Q: The target is RutC family protein UK114, with the sequence: MAQLERKIIETSKNTPPPPFLSQAVSFNNMLFLSGSLGISKDTNKLVEGGAASEATQAIENIKNILEAGNSNLSQVLKTTIYLKDIKDYTAVNEVYFKYFNKDPPARTAFQVAVLPMNASVEIEVIAAVGNVVTSHAKL

The starting antibody Fv is: VH: QVQLVQSGAEVKKPGASVKVSCKAFGYTFTDYFLHWVRQAPGQGLEWVGWIFPENGMTNYAQKFQGRVTMTRDTSISTAYMELSRLRSDDTAVYYCARLAVGKGDKDIWGQGTMVTVSS VL: DIQMTQSPSSVSASVGDRVTIACRASESVYALLNWYQQRPGKAPQLLIYAAINLESGVPSRFSGSGSGTDFTLTINSLQPEDFATYYCQQHFEFPWTFGGGTKLEIK

The two are predicted to dock like this:
């Protein structure tokens, strides 16, 4: 019986996680990331500039975690986008499309009551680990 | 300083194709979606589609799917819209635009290109 | 597709008048709505973004209100340069769609 591995993934390229969560956990060739805010490692604060700037930084933070987990943006399977205010939907989409524009992942986006640190956006990702081939389903 | 400059007016016969150009000045062409919007004489505005110049990705309104092709040449900061199998109801002014979607965005329109399709 | 309906299609008014233009979406676009002004022979120009916010350089006599499906553009104390056609436009989902326009003419 093969032993399955649950790996705790962490990178020093991002702000350290609080003690009650991991930056990501991998299991069975899947990588589950904690929701990412637009927090700058240099300041430990949300970047200025509103939802678009926060989304950019959040996705850069996600890229660092994906790299540490032997994955990348092209292997993301699902994104979930939490918005403080739906008025930012299109602006966040424009940032998002700069990163997720080829064979994009499955996606959910919606407005929430409040986000941690009163953030404008939070992005959650599930990805595939390792060497992945993308194909288009026929029929 | 920031502007979009389009090619000149075109007169075409039904069944032909037209290719309109749009050259960007004063901003980083590859950083922004570029939209095409048309307006028939005496009528309202109709969205045709967009291109993202960095990678060439496009999205077209269903009405134009199969007849419109949007391309770009990033070396000269120029976008193109080609419309094929022209009909008389394609007669319109065609605009390229960088449409504002939020705070701090600048809304920038080309001067428009009149395309006349006459039988 | 999200259909945008403007009313009235035209209005005749005098300098100094207050004018209200309505825009209704067939489904909620939240606050993802712009208002444009188009003068004859010119490209449209943005007046209002995110339903209520004046674009830089737009006079304070213009105001936007509403959210969801019902939106209003108000022009207080019309000036000669305000005689133009006005369009609402949603950017919640593709295809992005415009209202049919409201032509504001001098009485």
């Amino acid at each position: 019986m093969a032993q399955l591995e649950r790996k705790i993934i962490e990178t020093s390229k991002n702000t350290p996680p609080p003690p009650f969560l991991s930056q990501a956990v991998s299991f069975n060739n899947m990588l589950f990331l904690s929701g990412s805010l637009g927090i700058s490692k240099d300041t430990n604060k949300l970047v200025e500039g509103g939802a678009a700037s926060e989304a950019t930084q959040a996705i850069e933070n996600i890229k660092n975690i994906l790299e540490a987990g032997n994955s990348n943006l092209s292997q993301v399977l699902k994104t979930t986008i939490y918005l403080k205010d739906i008025k930012d939907y299109t602006a966040v989409n424009e940032v998002y499309f700069k990163y997720f524009n080829k064979d994009p992942p499955a996606r959910t986006a919606f407005q929430v009551a409040v986000l941690p640190m009163n953030a404008s956006v939070e992005i959650e990702v599930i990805a595939a680990v390792g060497n992945v081939v993308t194909s288009h389903a026929k029929l | 300083q920031v502007q979009l400059v389009q090619s000149g007016a075109e007169v075409k016969k039904p069944g032909a194709s037209v290719k309109v150009s749009c050259k960007a000045f004063g901003y980083t062409f590859t950083d922004y979606f570029l939209h095409w919007v048309r307006q028939a004489p005496g009528q309202g505005l109709e969205w045709v589609g967009w291109i993202f110049p960095e990678n060439g990705m496009t999205n077209y309104a269903q009405k134009f799917q199969g007849r419109v092709t949007m391309t770009r040449d990033t070396s000269i900061s120029t976008a193109y819209m080609e419309l094929s199998r022209l009909r008389s109801d394609d007669t319109a002014v065609y605009y390229c635009a960088r449409l504002a979607v939020g705070k701090g965005d600048k809304d920038i329109w080309g001067q428009g290109t009149m395309v006349t399709v006459s039988s | 597709d999200i259909q945008m309906t403007q009313s009235p299609s035209s209005v005749s008014a005098s300098v100094g008048d207050r004018v209200t233009i309505a825009c209704r979406a067939s489904e909620s676009v939240y606050a993802l709505l712009n208002w444009y002004q188009q003068r004859p022979g010119k490209a449209p120009q943005l007046l209002i973004y995110a339903a209520i916010n004046l674009e830089s350089g737009v006079p304070s006599r213009f105001s936007g209100s509403g959210s969801g499906t019902d939106f209003t553009l108000t022009i207080n104390s019309l000036q000669p340069e305000d005689f133009a056609t006005y369009y609402c436009q949603q950017h919640f989902e593709f295809p992005w769609t415009f209202g049919g326009g409201t032509k504001l003419e001098i009485k």

A: All structures and outcomes here come from a structure prediction model, and none is measured in an assay.

Q: With residues numbered sequentially along each chain, what does heavy-chain F52D do?

A: It ranks worse than the start. Heavy-chain F52, in CDR-H2, rests against target K98. Aspartate could in principle pair with that lysine, but the variant has no reliable predicted pose. A plausible reading is that the ring's broad contact with the lysine's hydrocarbon stem matters more than an opposite charge.

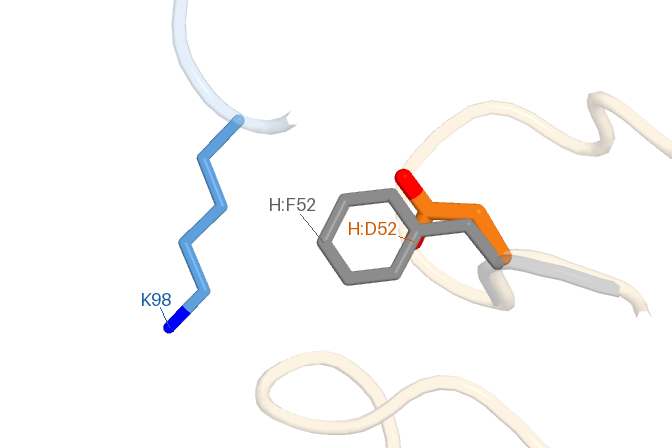
Heavy-chain F52D is overlaid on the earlier pose near target K98, with the old side chain gray, the new one orange and the target's residues blue. Dashes in these pictures mark polar contacts in a single prediction; some don't hold up in repeat predictions, and the text doesn't count them.

Q: What about glutamine there, heavy-chain F52Q?

A: That ranks far worse than the start, again without a dependable pose. Glutamine is neutral, so charge alone cannot explain both results. Both substitutions replace an aromatic ring with a polar group, which suggests that the ring's packing on target K98 matters.

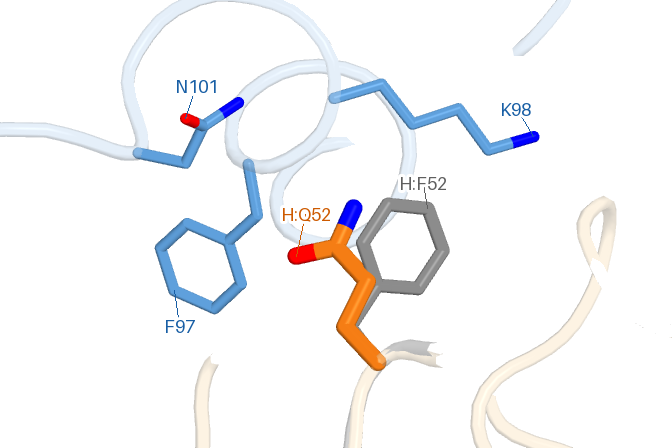
Heavy-chain F52Q is overlaid on the earlier pose, with target F97, K98 and N101.

Q: How does light-chain W96H fare?

A: It ranks worse, so the start remains the running best. Light-chain W96, in CDR-L3, lies against target T90. Histidine is smaller and more polar and may cover the threonine less well, though the modelled complex is too uncertain to show this.

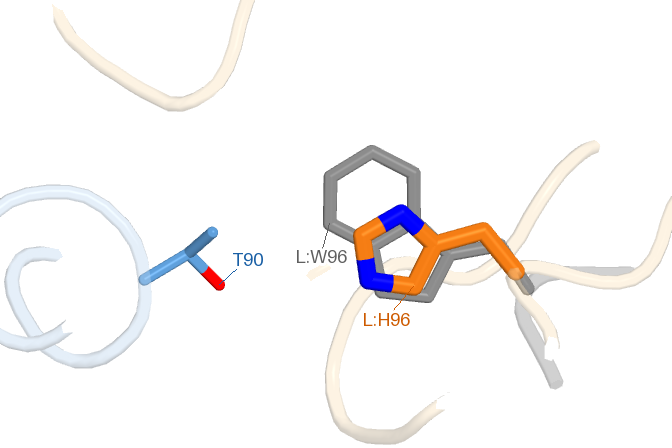
Light-chain W96H is shown beside target T90.

Q: And heavy-chain V101T + light-chain Y30I?

A: The pair ranks far worse than the start. Heavy-chain V101, in CDR-H3, sits against target T90, A91 and E94, while light-chain Y30, in CDR-L1, meets target I86. Threonine swaps a methyl for a hydroxyl, and isoleucine gives up an aromatic ring. Either could spoil the packing, but there is no trustworthy pose and their effects cannot be separated.

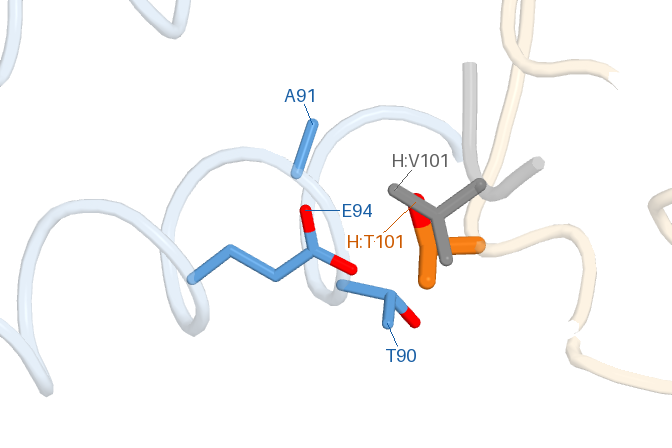
Heavy-chain V101T is shown with target T90, A91 and E94.

Q: What happens with light-chain F94Y?

A: It ranks better and becomes the running best. This CDR-L3 position only grazes target F97, whether it holds phenylalanine or tyrosine. The substitution keeps the ring and adds a hydroxyl, but the contacts do not explain the gain.

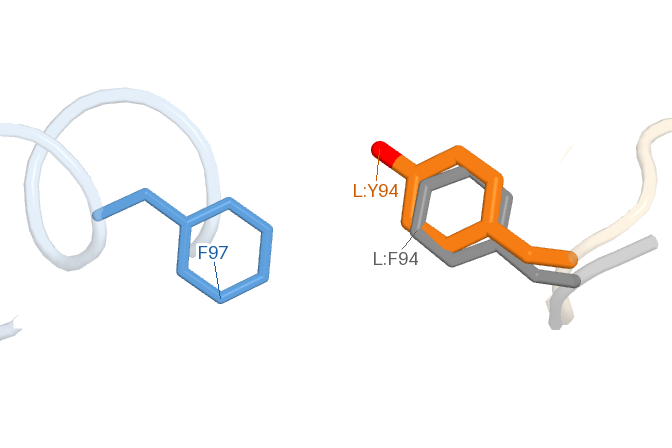
Light-chain F94Y is shown near target F97.

Q: On that background, what does heavy-chain M57I + light-chain I52D do?

A: This variant ranks better, and both substitutions join light-chain F94Y in the running best. Heavy-chain M57, in CDR-H2, touches target N101, whereas the branched isoleucine reaches target F97 as well. Light-chain I52, in CDR-L2, has no consistent contact, whereas aspartate forms a salt bridge with target K87. Light-chain A31 and A50 also come to rest against that lysine. Added nonpolar packing and charge pairing may both help, but neither substitution can take the credit alone.

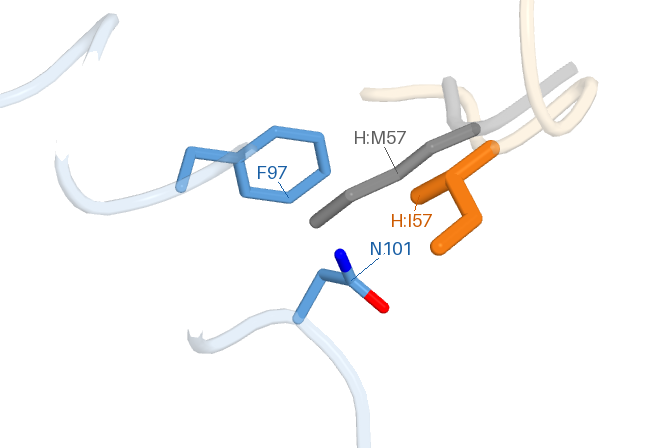
Heavy-chain M57I is shown with target F97 and N101.

Q: How does heavy-chain F52Q behave in this setting?

A: It ranks worse than the running best. Here heavy-chain F52 presses on both target F97 and K98, and glutamine only brushes them. Heavy-chain I57 also loses its contact with target F97, although light-chain Y94 gains one. The pattern again points to a preference for a broad nonpolar face at heavy-chain position 52.

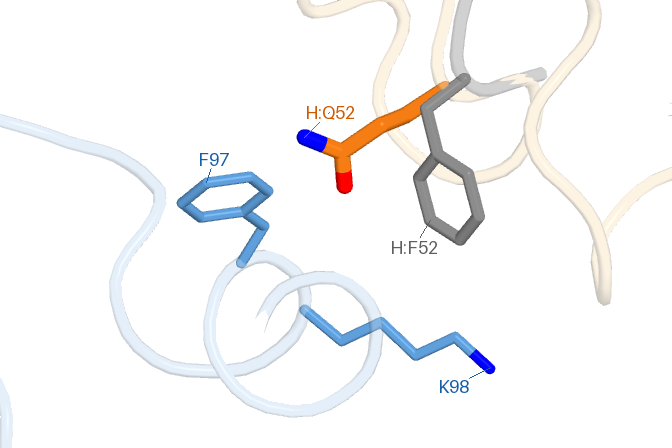
Heavy-chain F52Q is shown with target F97 and K98.

Q: What comes of heavy-chain D31Y + light-chain L32W?

A: Together they rank far worse. In the running best, heavy-chain D31, in CDR-H1, makes a backbone hydrogen bond to target K98, and light-chain L32, in CDR-L1, fits against target K87 and Y89. The variant cannot be placed with confidence. Both new side chains are much bulkier, so crowding at either site is a possible cause.

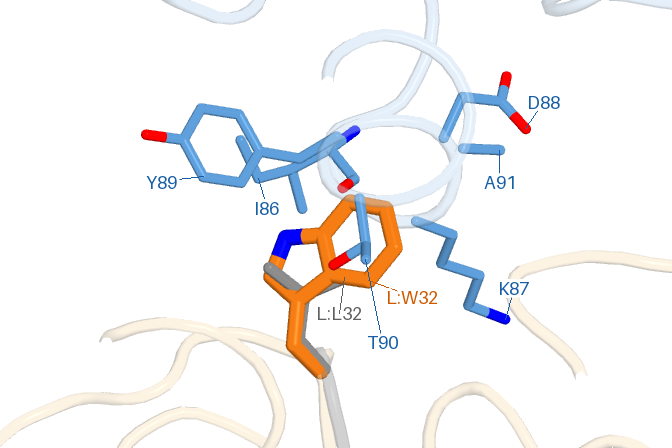
Light-chain L32W is overlaid on the earlier pose, with target I86, K87, D88, Y89, T90 and A91.

Q: Where does light-chain F92N land?

A: It ranks worse than the running best. Light-chain F92, in CDR-L3, leans on target Y89, while the smaller, polar asparagine hardly reaches it. Losing the contact between two aromatic residues is the likely cost.

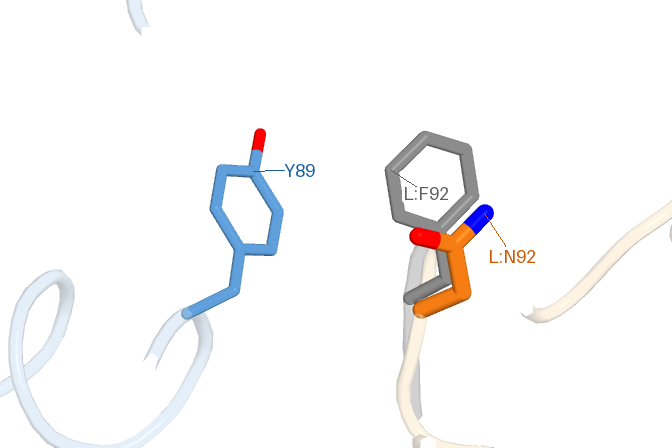
Light-chain F92N is shown beside target Y89.

Q: What about heavy-chain V101R + light-chain D52W?

A: That combination ranks far worse. Of the valine's contacts with target T90, A91 and E94, arginine keeps only E94, and it brings a positive charge close to target K98. Tryptophan gives up the salt bridge to target K87 and finds no lasting contact in its place. Heavy-chain F52 also comes off target F97. Lost packing, charge repulsion and the missing salt bridge could all contribute, in unknown shares.

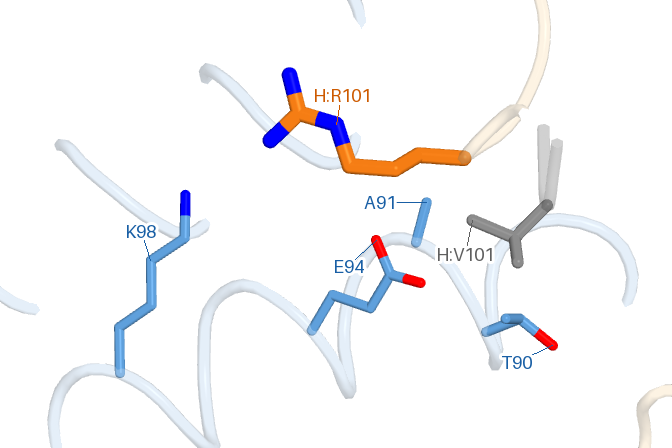
Heavy-chain V101R is shown with target T90, A91, E94 and K98.

Q: How does heavy-chain F33I compare?

A: It ranks worse than the running best. Heavy-chain F33, in CDR-H1, contacts target E94 and F97, and so does isoleucine. Heavy-chain N55 even gains a hydrogen bond to target N101, so the contacts do not account for the drop. Perhaps a flat ring suits this surface better than a branched chain.

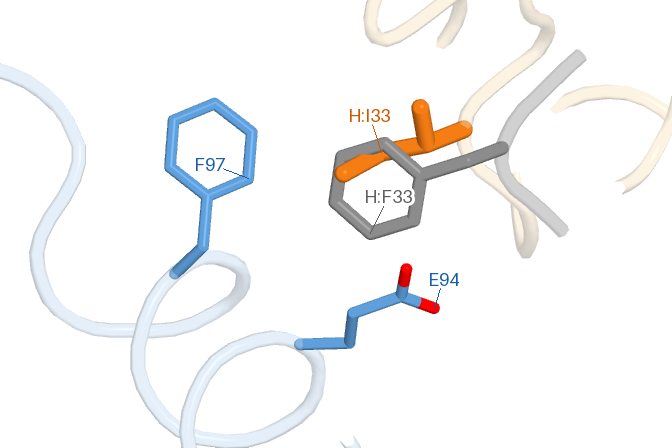
Heavy-chain F33I is shown with target E94 and F97.

Q: And light-chain L32Q?

A: The variant ranks far worse. Leucine lies against target K87 and Y89. Glutamine stays on K87 and adds hydrogen bonds to the backbone of target I86 and K87, but it loses Y89. The new bonds apparently do not repay the lost nonpolar contact and the cost of taking an amide out of water.

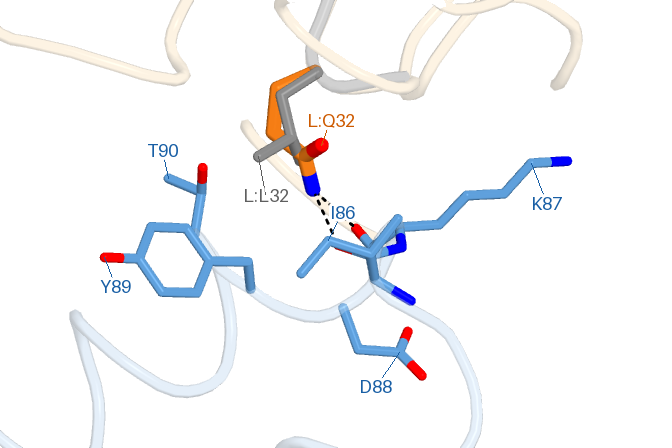
Light-chain L32Q is shown with target I86, K87, D88, Y89 and T90.

Q: What is the effect of heavy-chain V101I?

A: It ranks worse. Isoleucine meets target T90, A91 and E94 just as valine does. Elsewhere, however, heavy-chain D31 loses its backbone hydrogen bond to target K98, and heavy-chain F52 loses target F97. One extra carbon may be enough to nudge the neighbouring loops away from the helix.

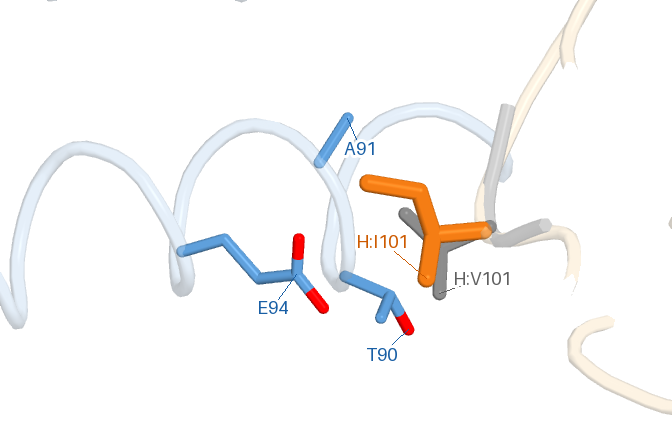
Heavy-chain V101I is shown with target T90, A91 and E94.

Q: What does light-chain H91Y do?

A: It ranks better and is carried into the running best. Light-chain H91, in CDR-L3, hydrogen-bonds to target T90 through both its backbone and its side chain. Tyrosine keeps the backbone bond and trades the other for packing against the threonine. The larger ring's contact seems to be worth more here than histidine's polar one.

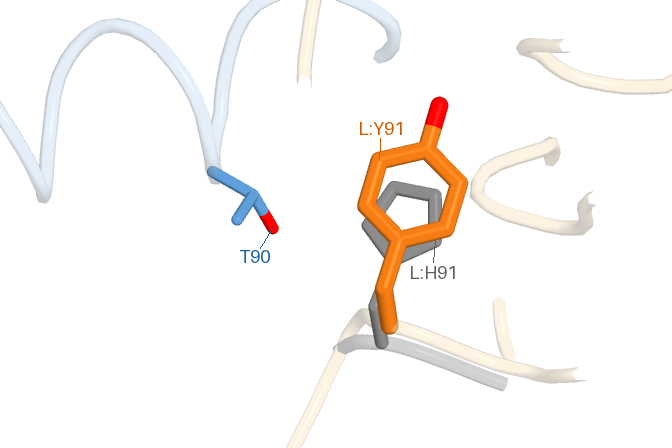
Light-chain H91Y is shown beside target T90.

Q: How does light-chain L32F + D52E fare?

A: It ranks far worse than the running best, and no reliable pose emerges. Light-chain L32 rests on target K87 and Y89, and light-chain D52 pairs with the same lysine. The substitutions preserve nonpolar character and negative charge respectively, but both enlarge the side chain. Room around target K87 may be limited, though either substitution could be responsible.

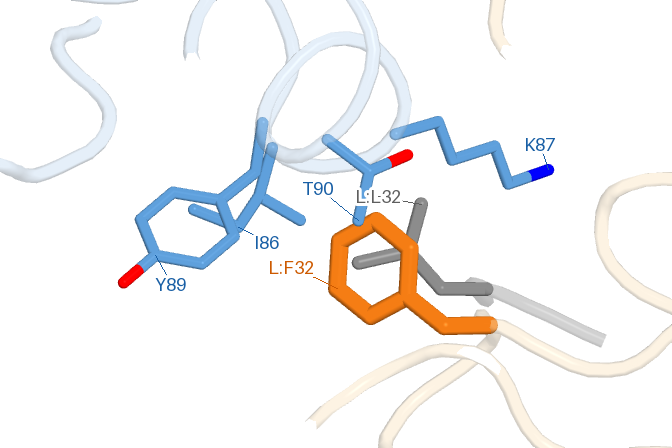
Light-chain L32F is shown with target I86, K87, Y89 and T90.

Q: Which design ranks best overall?

A: It is the one carrying heavy-chain M57I with light-chain I52D + H91Y + F94Y. It ranks far better than the start, and its interface is predicted with confidence.

Its sequence is: VH: QVQLVQSGAEVKKPGASVKVSCKAFGYTFTDYFLHWVRQAPGQGLEWVGWIFPENGITNYAQKFQGRVTMTRDTSISTAYMELSRLRSDDTAVYYCARLAVGKGDKDIWGQGTMVTVSS VL: DIQMTQSPSSVSASVGDRVTIACRASESVYALLNWYQQRPGKAPQLLIYAADNLESGVPSRFSGSGSGTDFTLTINSLQPEDFATYYCQQYFEYPWTFGGGTKLEIK

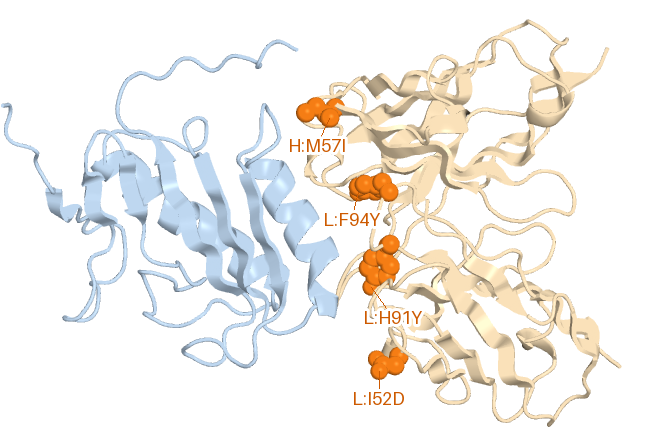
The whole final complex is shown with the target pale blue, the binder pale orange and the side chains that differ from the start as orange spheres.

Q: What does this target want from a binder?

A: The predictions favor closely fitted aromatic and nonpolar side chains along the target's helical surface from I86 to K98. At one end, heavy-chain F33, W50, F52 and I57 gather around target F97 and between them also reach E94, K98 and the loop residue N101. Phenylalanine is preferred over the alternatives tried at heavy-chain positions 33 and 52, while heavy-chain D31 supplies a backbone hydrogen bond to target K98. In the middle, the compact heavy-chain V101 suits target T90, A91 and E94.

On the light chain, the predictions favor rings at Y91 and W96 against target T90, a ring at F92 against target Y89, and leucine at position 32 against target K87 and Y89. Light-chain Y30 covers target I86, and light-chain D52 offers a short acidic partner for target K87, although its benefit is seen only alongside heavy-chain M57I. Tyrosine is favored over phenylalanine at light-chain position 94 for no clear structural reason.

The main things to avoid are polar replacements at heavy-chain position 52 and light-chain positions 32, 92 and 96, and extra bulk at heavy-chain position 101. Paired substitutions suggest, less firmly, avoiding positive charge near target K98 and larger side chains around target K87.